The target is bS18, a protein of the small subunit of the bacterial ribosome. The site is a patch of helices and loops where hydrophobic side chains lie among charged ones.

Target sequence: MKKQRTNRSRRHSTPESRRRVDINAEAIDFRNTDLLRKFTTESGRILPRRITGMPAKLHRKLTQEIKRARNLLLLK

The starting binder is a 125-residue nanobody: QVQLVESGGGSVQAGGSLRLSCAASGRTVSDYFVAWFRQAPGKERENVAVIFPGSDFAYYAESVKGRFTISRDNAKNTVYLQMNSLKPEDTAVYYCAAISEEGLRYNPTGEYAYWGQGTQVTVSS

Backbone model:
Amino acid sequence: MKKQRTNRSRRHSTPESRRRVDINAEAIDFRNTDLLRKFTTESGRILPRRITGMPAKLHRKLTQEIKRARNLLLLK
Amino acid sequence: QVQLVESGGGSVQAGGSLRLSCAASGRTVSDYFVAWFRQAPGKERENVAVIFPGSDFAYYAESVKGRFTISRDNAKNTVYLQMNSLKPEDTAVYYCAAISEEGLRYNPTGEYAYWGQGTQVTVSS
């Protein structure tokens, strides 16, 4: 029988790659720079709505929070 | 140039599952945004899921969140849409579409550049 070590309290193996993160208005936040960065190109442009499929309201929030993060030097 | 071919469509009962495949040729899809769209009769085409280049990061429409999962198999150059807990309102022609980050530079309006021919999904109650 295989023994599996379960370390719930020490799980940091795949925080961003879990694919289960709910992308909603609360997650779109200037302090969540790892998430915001995914919605920009390598040149720093914000991805168009047609590519992401975001509703207009959420896309406006995304734009706002990216700009806030940049103004605070949290995001390039 | 990228060619996309969808497969895996068909008829299922409500509550059932289907997996759609989007097989790509010409270029490696790992460098592309790849999205699934659907269009039901009399409705506008809608984006239901997109997987981002260089990662497994994905974004989903609210109507399919928790039920659909988009994924990529780089070895097979194929993107999948796993559709679980299917409902009659999921009935549509499903299309895959792709664009690279470079392609976005030449298409600033954000239109997907390459499209498959579509595969029919029918969910009966």
């Amino acid at each position: 029988m295989k023994k599996q070590r379960t370390n719930r309290s020490r799980r940091h193996s795949t925080p961003e790659s879990r694919r289960r993160v709910d992308i909603n208005a609360e997650a779109i936040d200037f302090r969540n720079t790892d998430l915001l960065r995914k919605f920009t190109t390598e040149s720093g442009r914000i991805l168009p709505r047609r590519i992401t499929g975001m509703p207009a309201k959420l896309h406006r929030k995304l734009t706002q929070e990216i700009k806030r993060a940049r103004n605070l030097l949290l995001l390039k | 140039q990228v060619q996309l071919v969808e497969s895996g469509g068909g008829s299922v009962q409500a509550g059932g599952s289907l997996r759609l495949s989007c097989a790509a040729s010409g270029r490696t899809v790992s460098d592309y945004f790849v999205a699934w769209f659907r269009q039901a009769p009399g409705k506008e085409r809608e984006n239901v899921a997109v997987i981002f280049p260089g990662s497994d990061f994905a974004y989903y429409a609210e109507s399919v969140k928790g039920r659909f999962t988009i994924s990529r198999d780089n070895a097979k150059n194929t993107v999948y849409l796993q559709m679980n807990s299917l409902k009659p309102e999921d009935t549509a022609v499903y299309y895959c579409a792709a664009i690279s980050e470079e392609g976005l530079r030449y298409n600033p309006t954000g239109e997907y550049a390459y499209w498959g021919q579509g595969t029919q999904v029918t969910v009966s109650s």

Residues are numbered sequentially along each chain, not by an antibody scheme. Every swap is made in the binder, on the best design so far, called the parent. All structures and binding outcomes here are computed predictions, not measurements.

## Positions 54 and 105

Q: How does a mutant with arginine in place of Gly54 and histidine in place of Arg105 compare with the parent?

A: It is predicted to bind better and becomes the parent. Neither old residue has a steady contact. Now Arg54, in CDR2, grazes the target's Glu42, and His105, in CDR3, grazes its Arg45. Adding positive charge near an acid and reducing it near an arginine could both help.

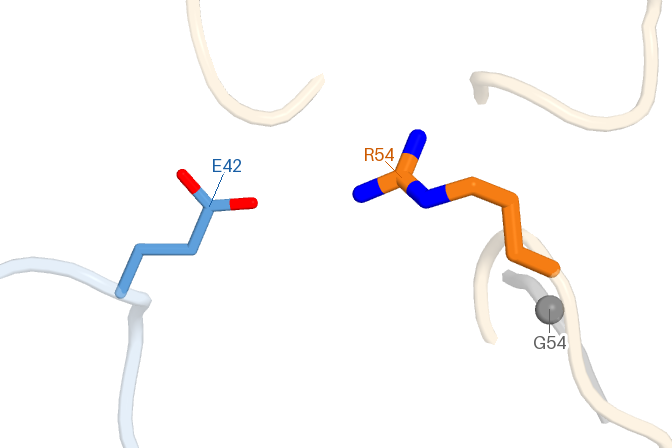
Arginine in place of Gly54 near Glu42, with the old residue gray, the new one orange and the target blue. These views use one predicted model apiece and draw its polar contacts as dashes; a bond that most other predictions lack is treated as absent in the text.

## Position 104

Q: Does aspartate in place of Leu104 improve affinity?

A: No, predicted affinity drops sharply. This CDR3 leucine rests against the target's Ile51, and the mutant has no reliable pose. A charge probably suits that greasy surface poorly.

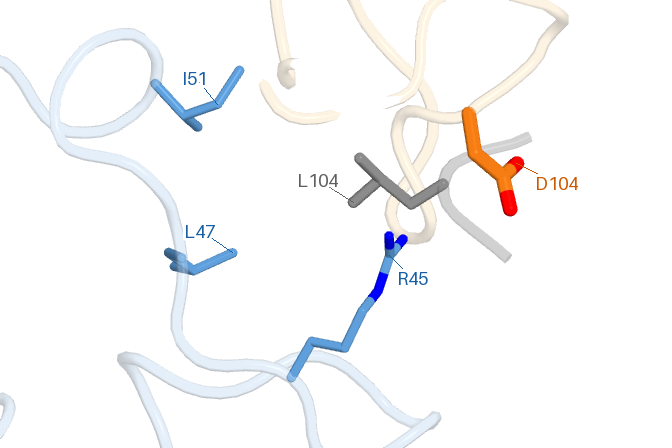
Aspartate in place of Leu104, with the target's Arg45, Leu47 and Ile51.

## Positions 101 and 110

Q: Should aspartate in place of Glu101, with valine in place of Gly110, be avoided?

A: Yes, modelled binding drops. In CDR3, Glu101 lies near the target's like-charged Glu42, while Asp101 has no steady partner. Gly110 only brushes the target, whereas Val110 makes a backbone hydrogen bond to its Arg50. The pose shifts, and the binder's Asn47 loses its hydrogen bond to the target's Ile51. Neither swap can be blamed alone.

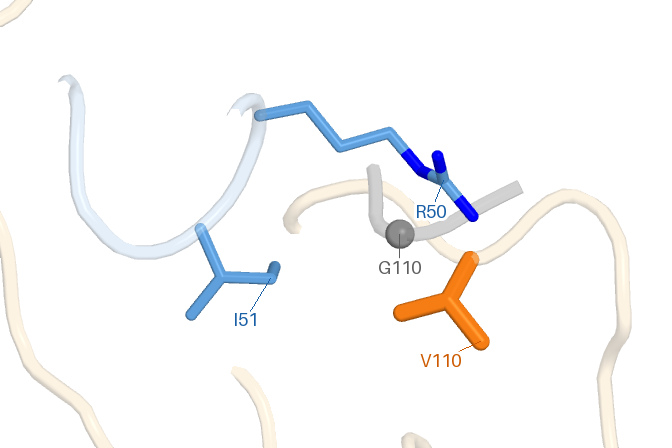
Valine in place of Gly110 by the target's Arg50 and Ile51, with the parent laid onto the new pose.

## Position 112

Q: How does aspartate in place of Tyr112 compare?

A: It falls far short in predicted affinity. This CDR3 tyrosine lies against the target's Ile51 and hydrogen-bonds to its backbone. Aspartate, with no ring and less reach, likely manages neither job, and no dependable pose emerges.

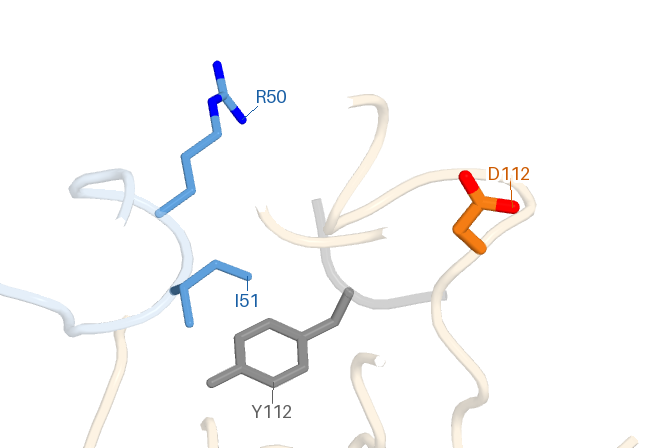
Aspartate in place of Tyr112, laid onto the parent's pose by the target's Arg50 and Ile51.

## Positions 33 and 105

Q: Does leucine in place of Phe33, with arginine in place of His105, improve affinity?

A: No, computed affinity falls steeply. Leu33, in CDR1, still meets the target's Leu47 and Ile51, and Arg105 grazes its Arg45 as histidine does. Charge repulsion or a poorer fit may contribute, but the contacts don't explain so large a loss.

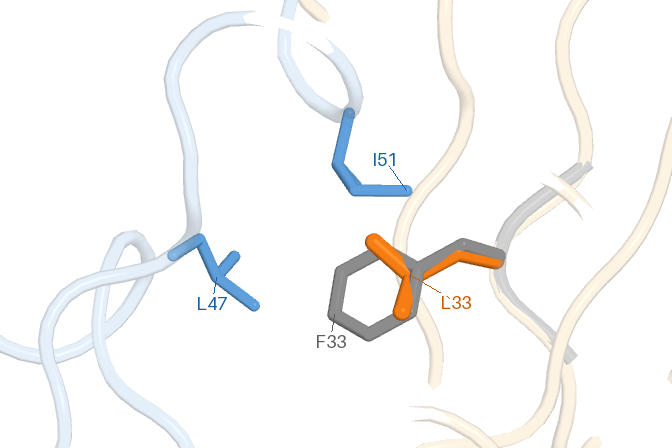
Leucine in place of Phe33 by the target's Leu47 and Ile51, with the parent overlaid.

## Positions 59 and 112

Q: Should tryptophan in place of Tyr59, with phenylalanine in place of Tyr112, be avoided?

A: Yes, predicted binding is far weaker, with no trustworthy pose. Tyr59, in CDR2, nestles against the target's Ile23, Met54 and Leu58, where tryptophan may fit poorly. Phe112 lacks the hydroxyl that presumably bonds to the target's Ile51. Either change could be responsible.

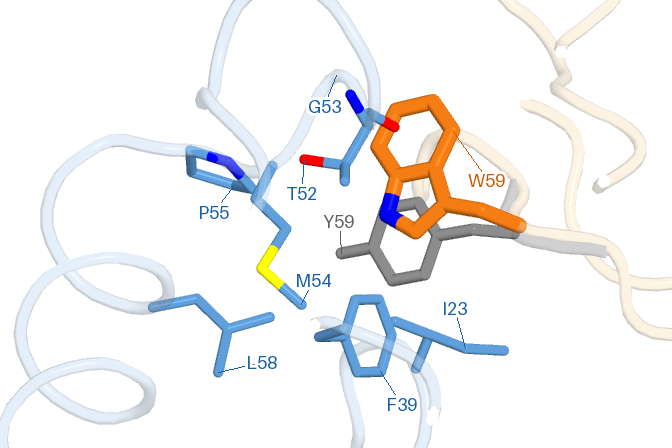
Tryptophan in place of Tyr59, laid onto the parent's pose by the target's Ile23, Met54 and Leu58.

## Positions 103 and 112

Q: How does serine in place of Gly103, with phenylalanine in place of Tyr112, compare?

A: It is predicted to bind far worse, again without a reliable pose. Gly103 has no steady contact, though its flexibility might matter to CDR3. Suspicion falls on Phe112, shared with the previous mutant.

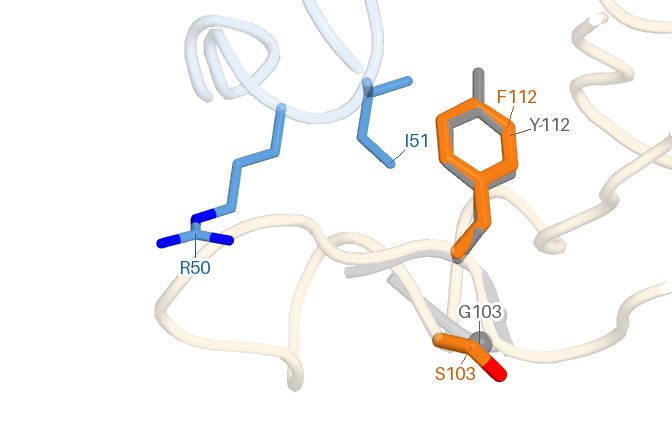
Serine in place of Gly103 and phenylalanine in place of Tyr112, laid onto the parent's pose by the target's Arg50 and Ile51.

## Position 111

Q: Does aspartate in place of Glu111 improve affinity?

A: No, predicted affinity is about steady, so the parent stays. Its CDR3 glutamate only skims the target's Arg50 and Ile51, while aspartate forms a salt bridge with Arg50. Either acid seems acceptable.

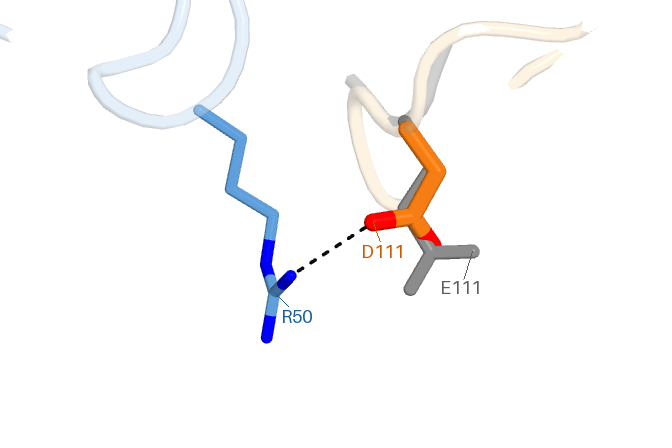
Aspartate in place of Glu111 by the target's Arg50, with the parent overlaid.

## Position 59

Q: Should phenylalanine in place of Tyr59 be avoided?

A: Yes, modelled binding drops a long way. The ring still meets the target's Ile23, Met54 and Leu58 and adds Phe39, but the binder's Asn47 loses its hydrogen bond to the target's Ile51. The hydroxyl appears to matter, though the contacts don't show how.

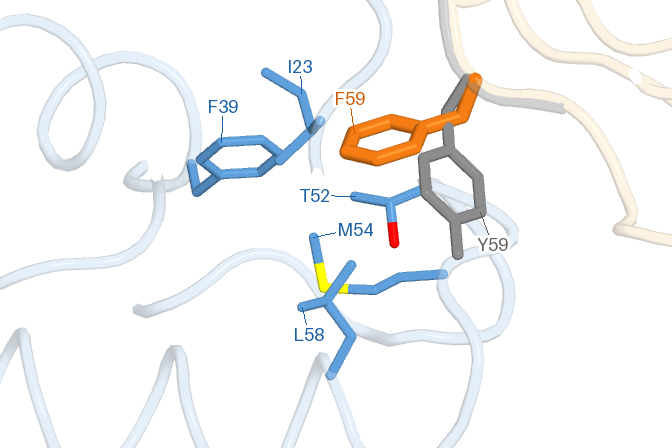
Phenylalanine in place of Tyr59 by the target's Ile23, Phe39, Met54 and Leu58, with the parent overlaid.

## Position 33

Q: How does isoleucine in place of Phe33 compare?

A: It closely matches the parent in predicted affinity and is not kept. Isoleucine covers the same target residues, Leu47 and Ile51, so a ring seems optional. Elsewhere, gains and losses may cancel: the binder's Glu101 gains a hydrogen bond to the target's backbone while its Asn47 loses one.

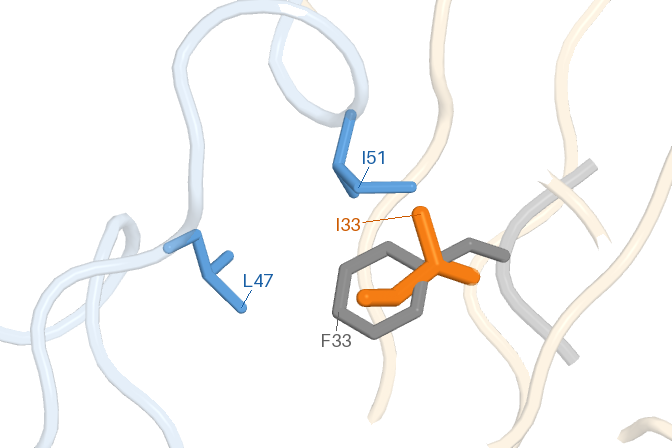
Isoleucine in place of Phe33, with the target's Leu47 and Ile51.

## Position 54

Q: Does glycine in place of Arg54 improve affinity?

A: No, computed affinity drops. The light touch on the target's Glu42 disappears, although the binder's Glu101 gains contacts nearby. This reversal shows that Arg54 contributes in its own right, plausibly through charge attraction.

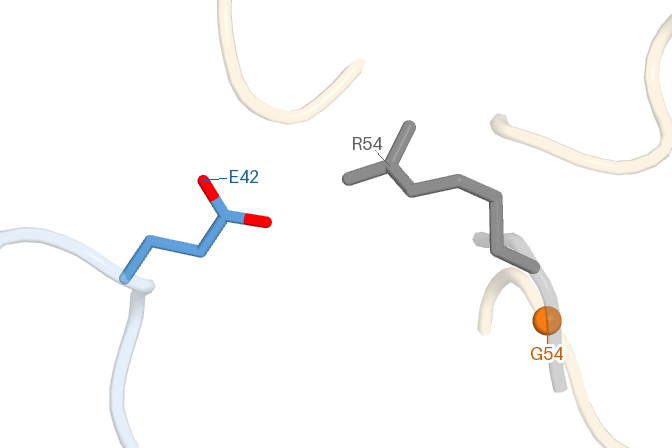
Glycine in place of Arg54, with the target's Glu42.

## Positions 33 and 57

Q: Should tyrosine in place of Phe33, with leucine in place of Phe57, be avoided?

A: Yes, the pair lowers predicted binding. Tyr33 keeps the contacts with the target's Leu47 and Ile51. In CDR2, Phe57 lies on the target's Leu35, Lys38 and Phe39, whereas Leu57 keeps Lys38 but trades the others for Val21 and Ile23. Losing that aromatic packing may be the cost.

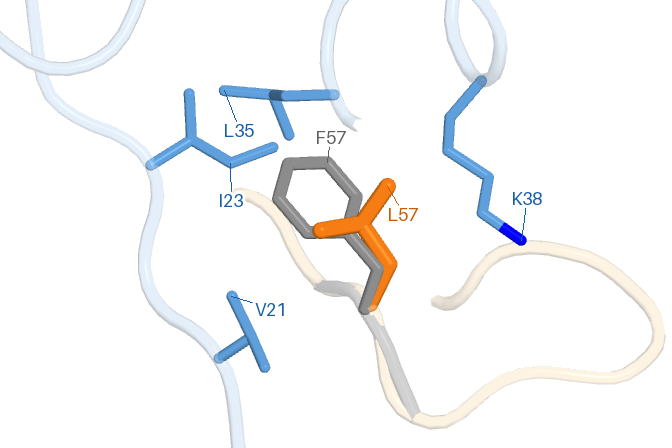
Leucine in place of Phe57 by the target's Val21, Ile23, Leu35 and Lys38, with the parent overlaid.

## Position 101

Q: How does phenylalanine in place of Glu101 compare?

A: It falls far short in modelled affinity. The swap removes a like charge beside the target's Glu42 and sets a ring against its Thr41, which sounds helpful. The contacts leave the loss unexplained, but this polar loop may prefer a flexible, polar neighbor.

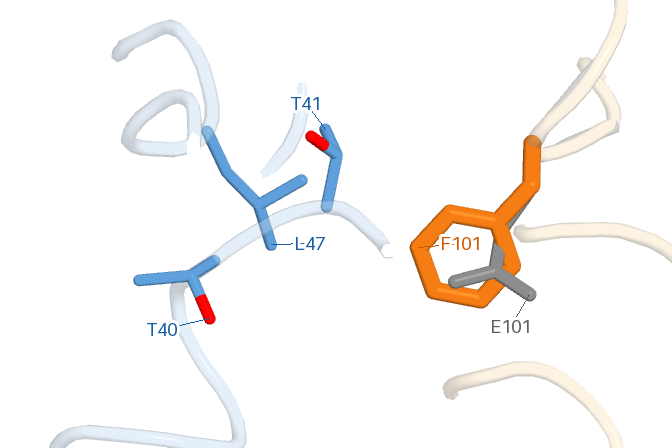
Phenylalanine in place of Glu101 by the target's Thr40, Thr41 and Leu47, with the parent overlaid.

## Position 112 on its own

Q: Does phenylalanine in place of Tyr112 improve affinity?

A: No, predicted affinity plunges, and no reliable pose remains. Only the hydroxyl is missing, which points to the hydrogen bond with the backbone of the target's Ile51. This swap alone could account for both double mutants that contain it.

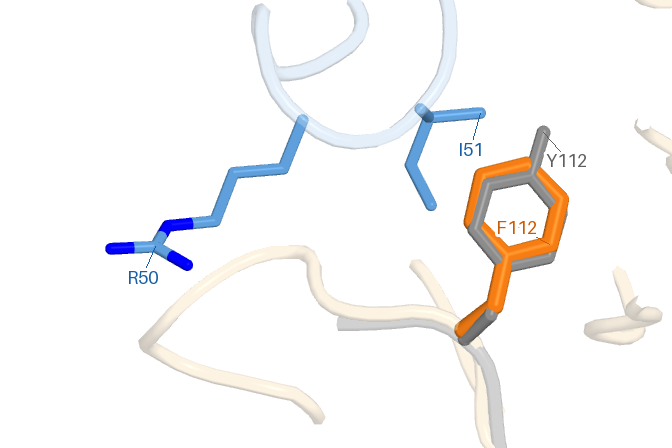
Phenylalanine in place of Tyr112, laid onto the parent's pose by the target's Arg50 and Ile51.

## Position 33 on its own

Q: Should tyrosine in place of Phe33 be avoided?

A: No, it boosts predicted binding, and this mutant becomes the parent. The ring stays on the target's Leu47 and Ile51, while the binder's Glu101 gains contact with the target's Thr41 and a hydrogen bond to the backbone of Glu42. Those gains also appear in mutants that do not improve, so they cannot be the whole explanation. The result implicates Leu57 in the earlier pair.

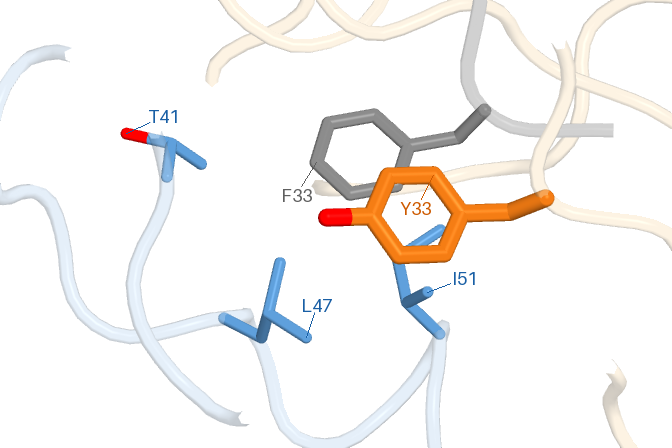
Tyrosine in place of Phe33, with the target's Thr41, Leu47 and Ile51.

## Positions 56 and 57

Q: How does valine in place of Asp56, with glutamine in place of Phe57, compare?

A: It is predicted to bind far worse, in a different pose. Position 56 has no steady contact either way. Phe57 covers the target's Ile23, Leu35, Lys38 and Phe39, and polar glutamine holds none of them, making it the likelier cause.

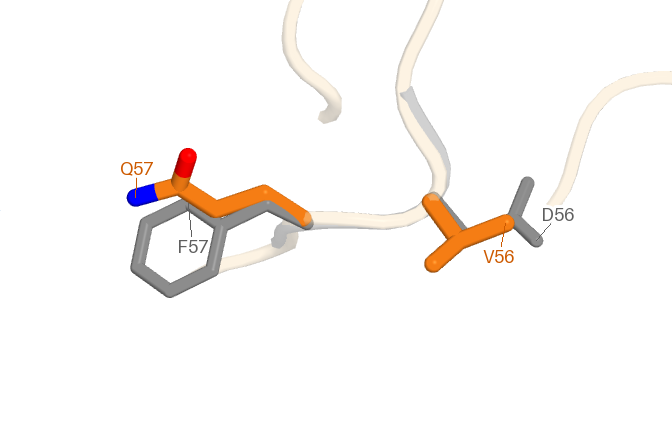
Valine in place of Asp56 and glutamine in place of Phe57, with the parent overlaid and no target residue near enough to draw.

## Positions 33 and 99

Q: Does leucine in place of Tyr33, with threonine in place of Ile99, improve affinity?

A: No, computed affinity drops sharply, leaving no dependable pose. Tyr33 sits on the target's Leu47 and Ile51, and Ile99, in CDR3, brushes Ile51. Shrinking both may strip hydrophobic cover, but their effects can't be separated.

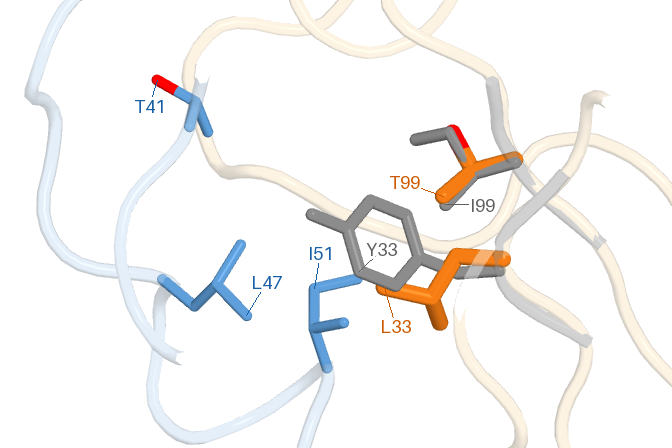
Leucine in place of Tyr33 and threonine in place of Ile99, laid onto the parent's pose by the target's Thr41, Leu47 and Ile51.

## What this target wants

The best design carries Tyr33, Arg54 and His105. It is predicted to bind far better than the start, with moderate confidence in the modelled interface.

Final sequence: QVQLVESGGGSVQAGGSLRLSCAASGRTVSDYYVAWFRQAPGKERENVAVIFPRSDFAYYAESVKGRFTISRDNAKNTVYLQMNSLKPEDTAVYYCAAISEEGLHYNPTGEYAYWGQGTQVTVSS

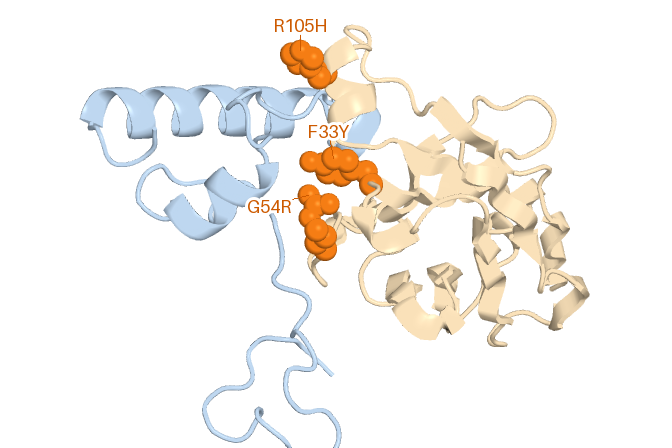
The final complex, with the target pale blue, the binder pale orange and the changed side chains as orange spheres.

The predictions favor hydrophobic cover around the target's Leu47 and Ile51, supplied by the binder's Tyr33, Leu104 and Tyr112. Position 112 needs its hydroxyl as well as its ring. Position 33 does best with tyrosine but tolerates phenylalanine or isoleucine. On the patch around the target's Ile23, Phe39 and Leu58, they favor the binder's Phe57 and Tyr59.

Among the binder's charges, they favor Arg54 near the target's Glu42 and glutamate at 101, and accept either acid at 111, facing the target's Arg50. His105 is retained, but its own contribution is unproven.

The models warn against aspartate at 104 or 112, phenylalanine at 59, 101 or 112, and probably giving up the ring at 57. Even a swap that keeps its contacts, or adds new ones, can weaken predicted binding.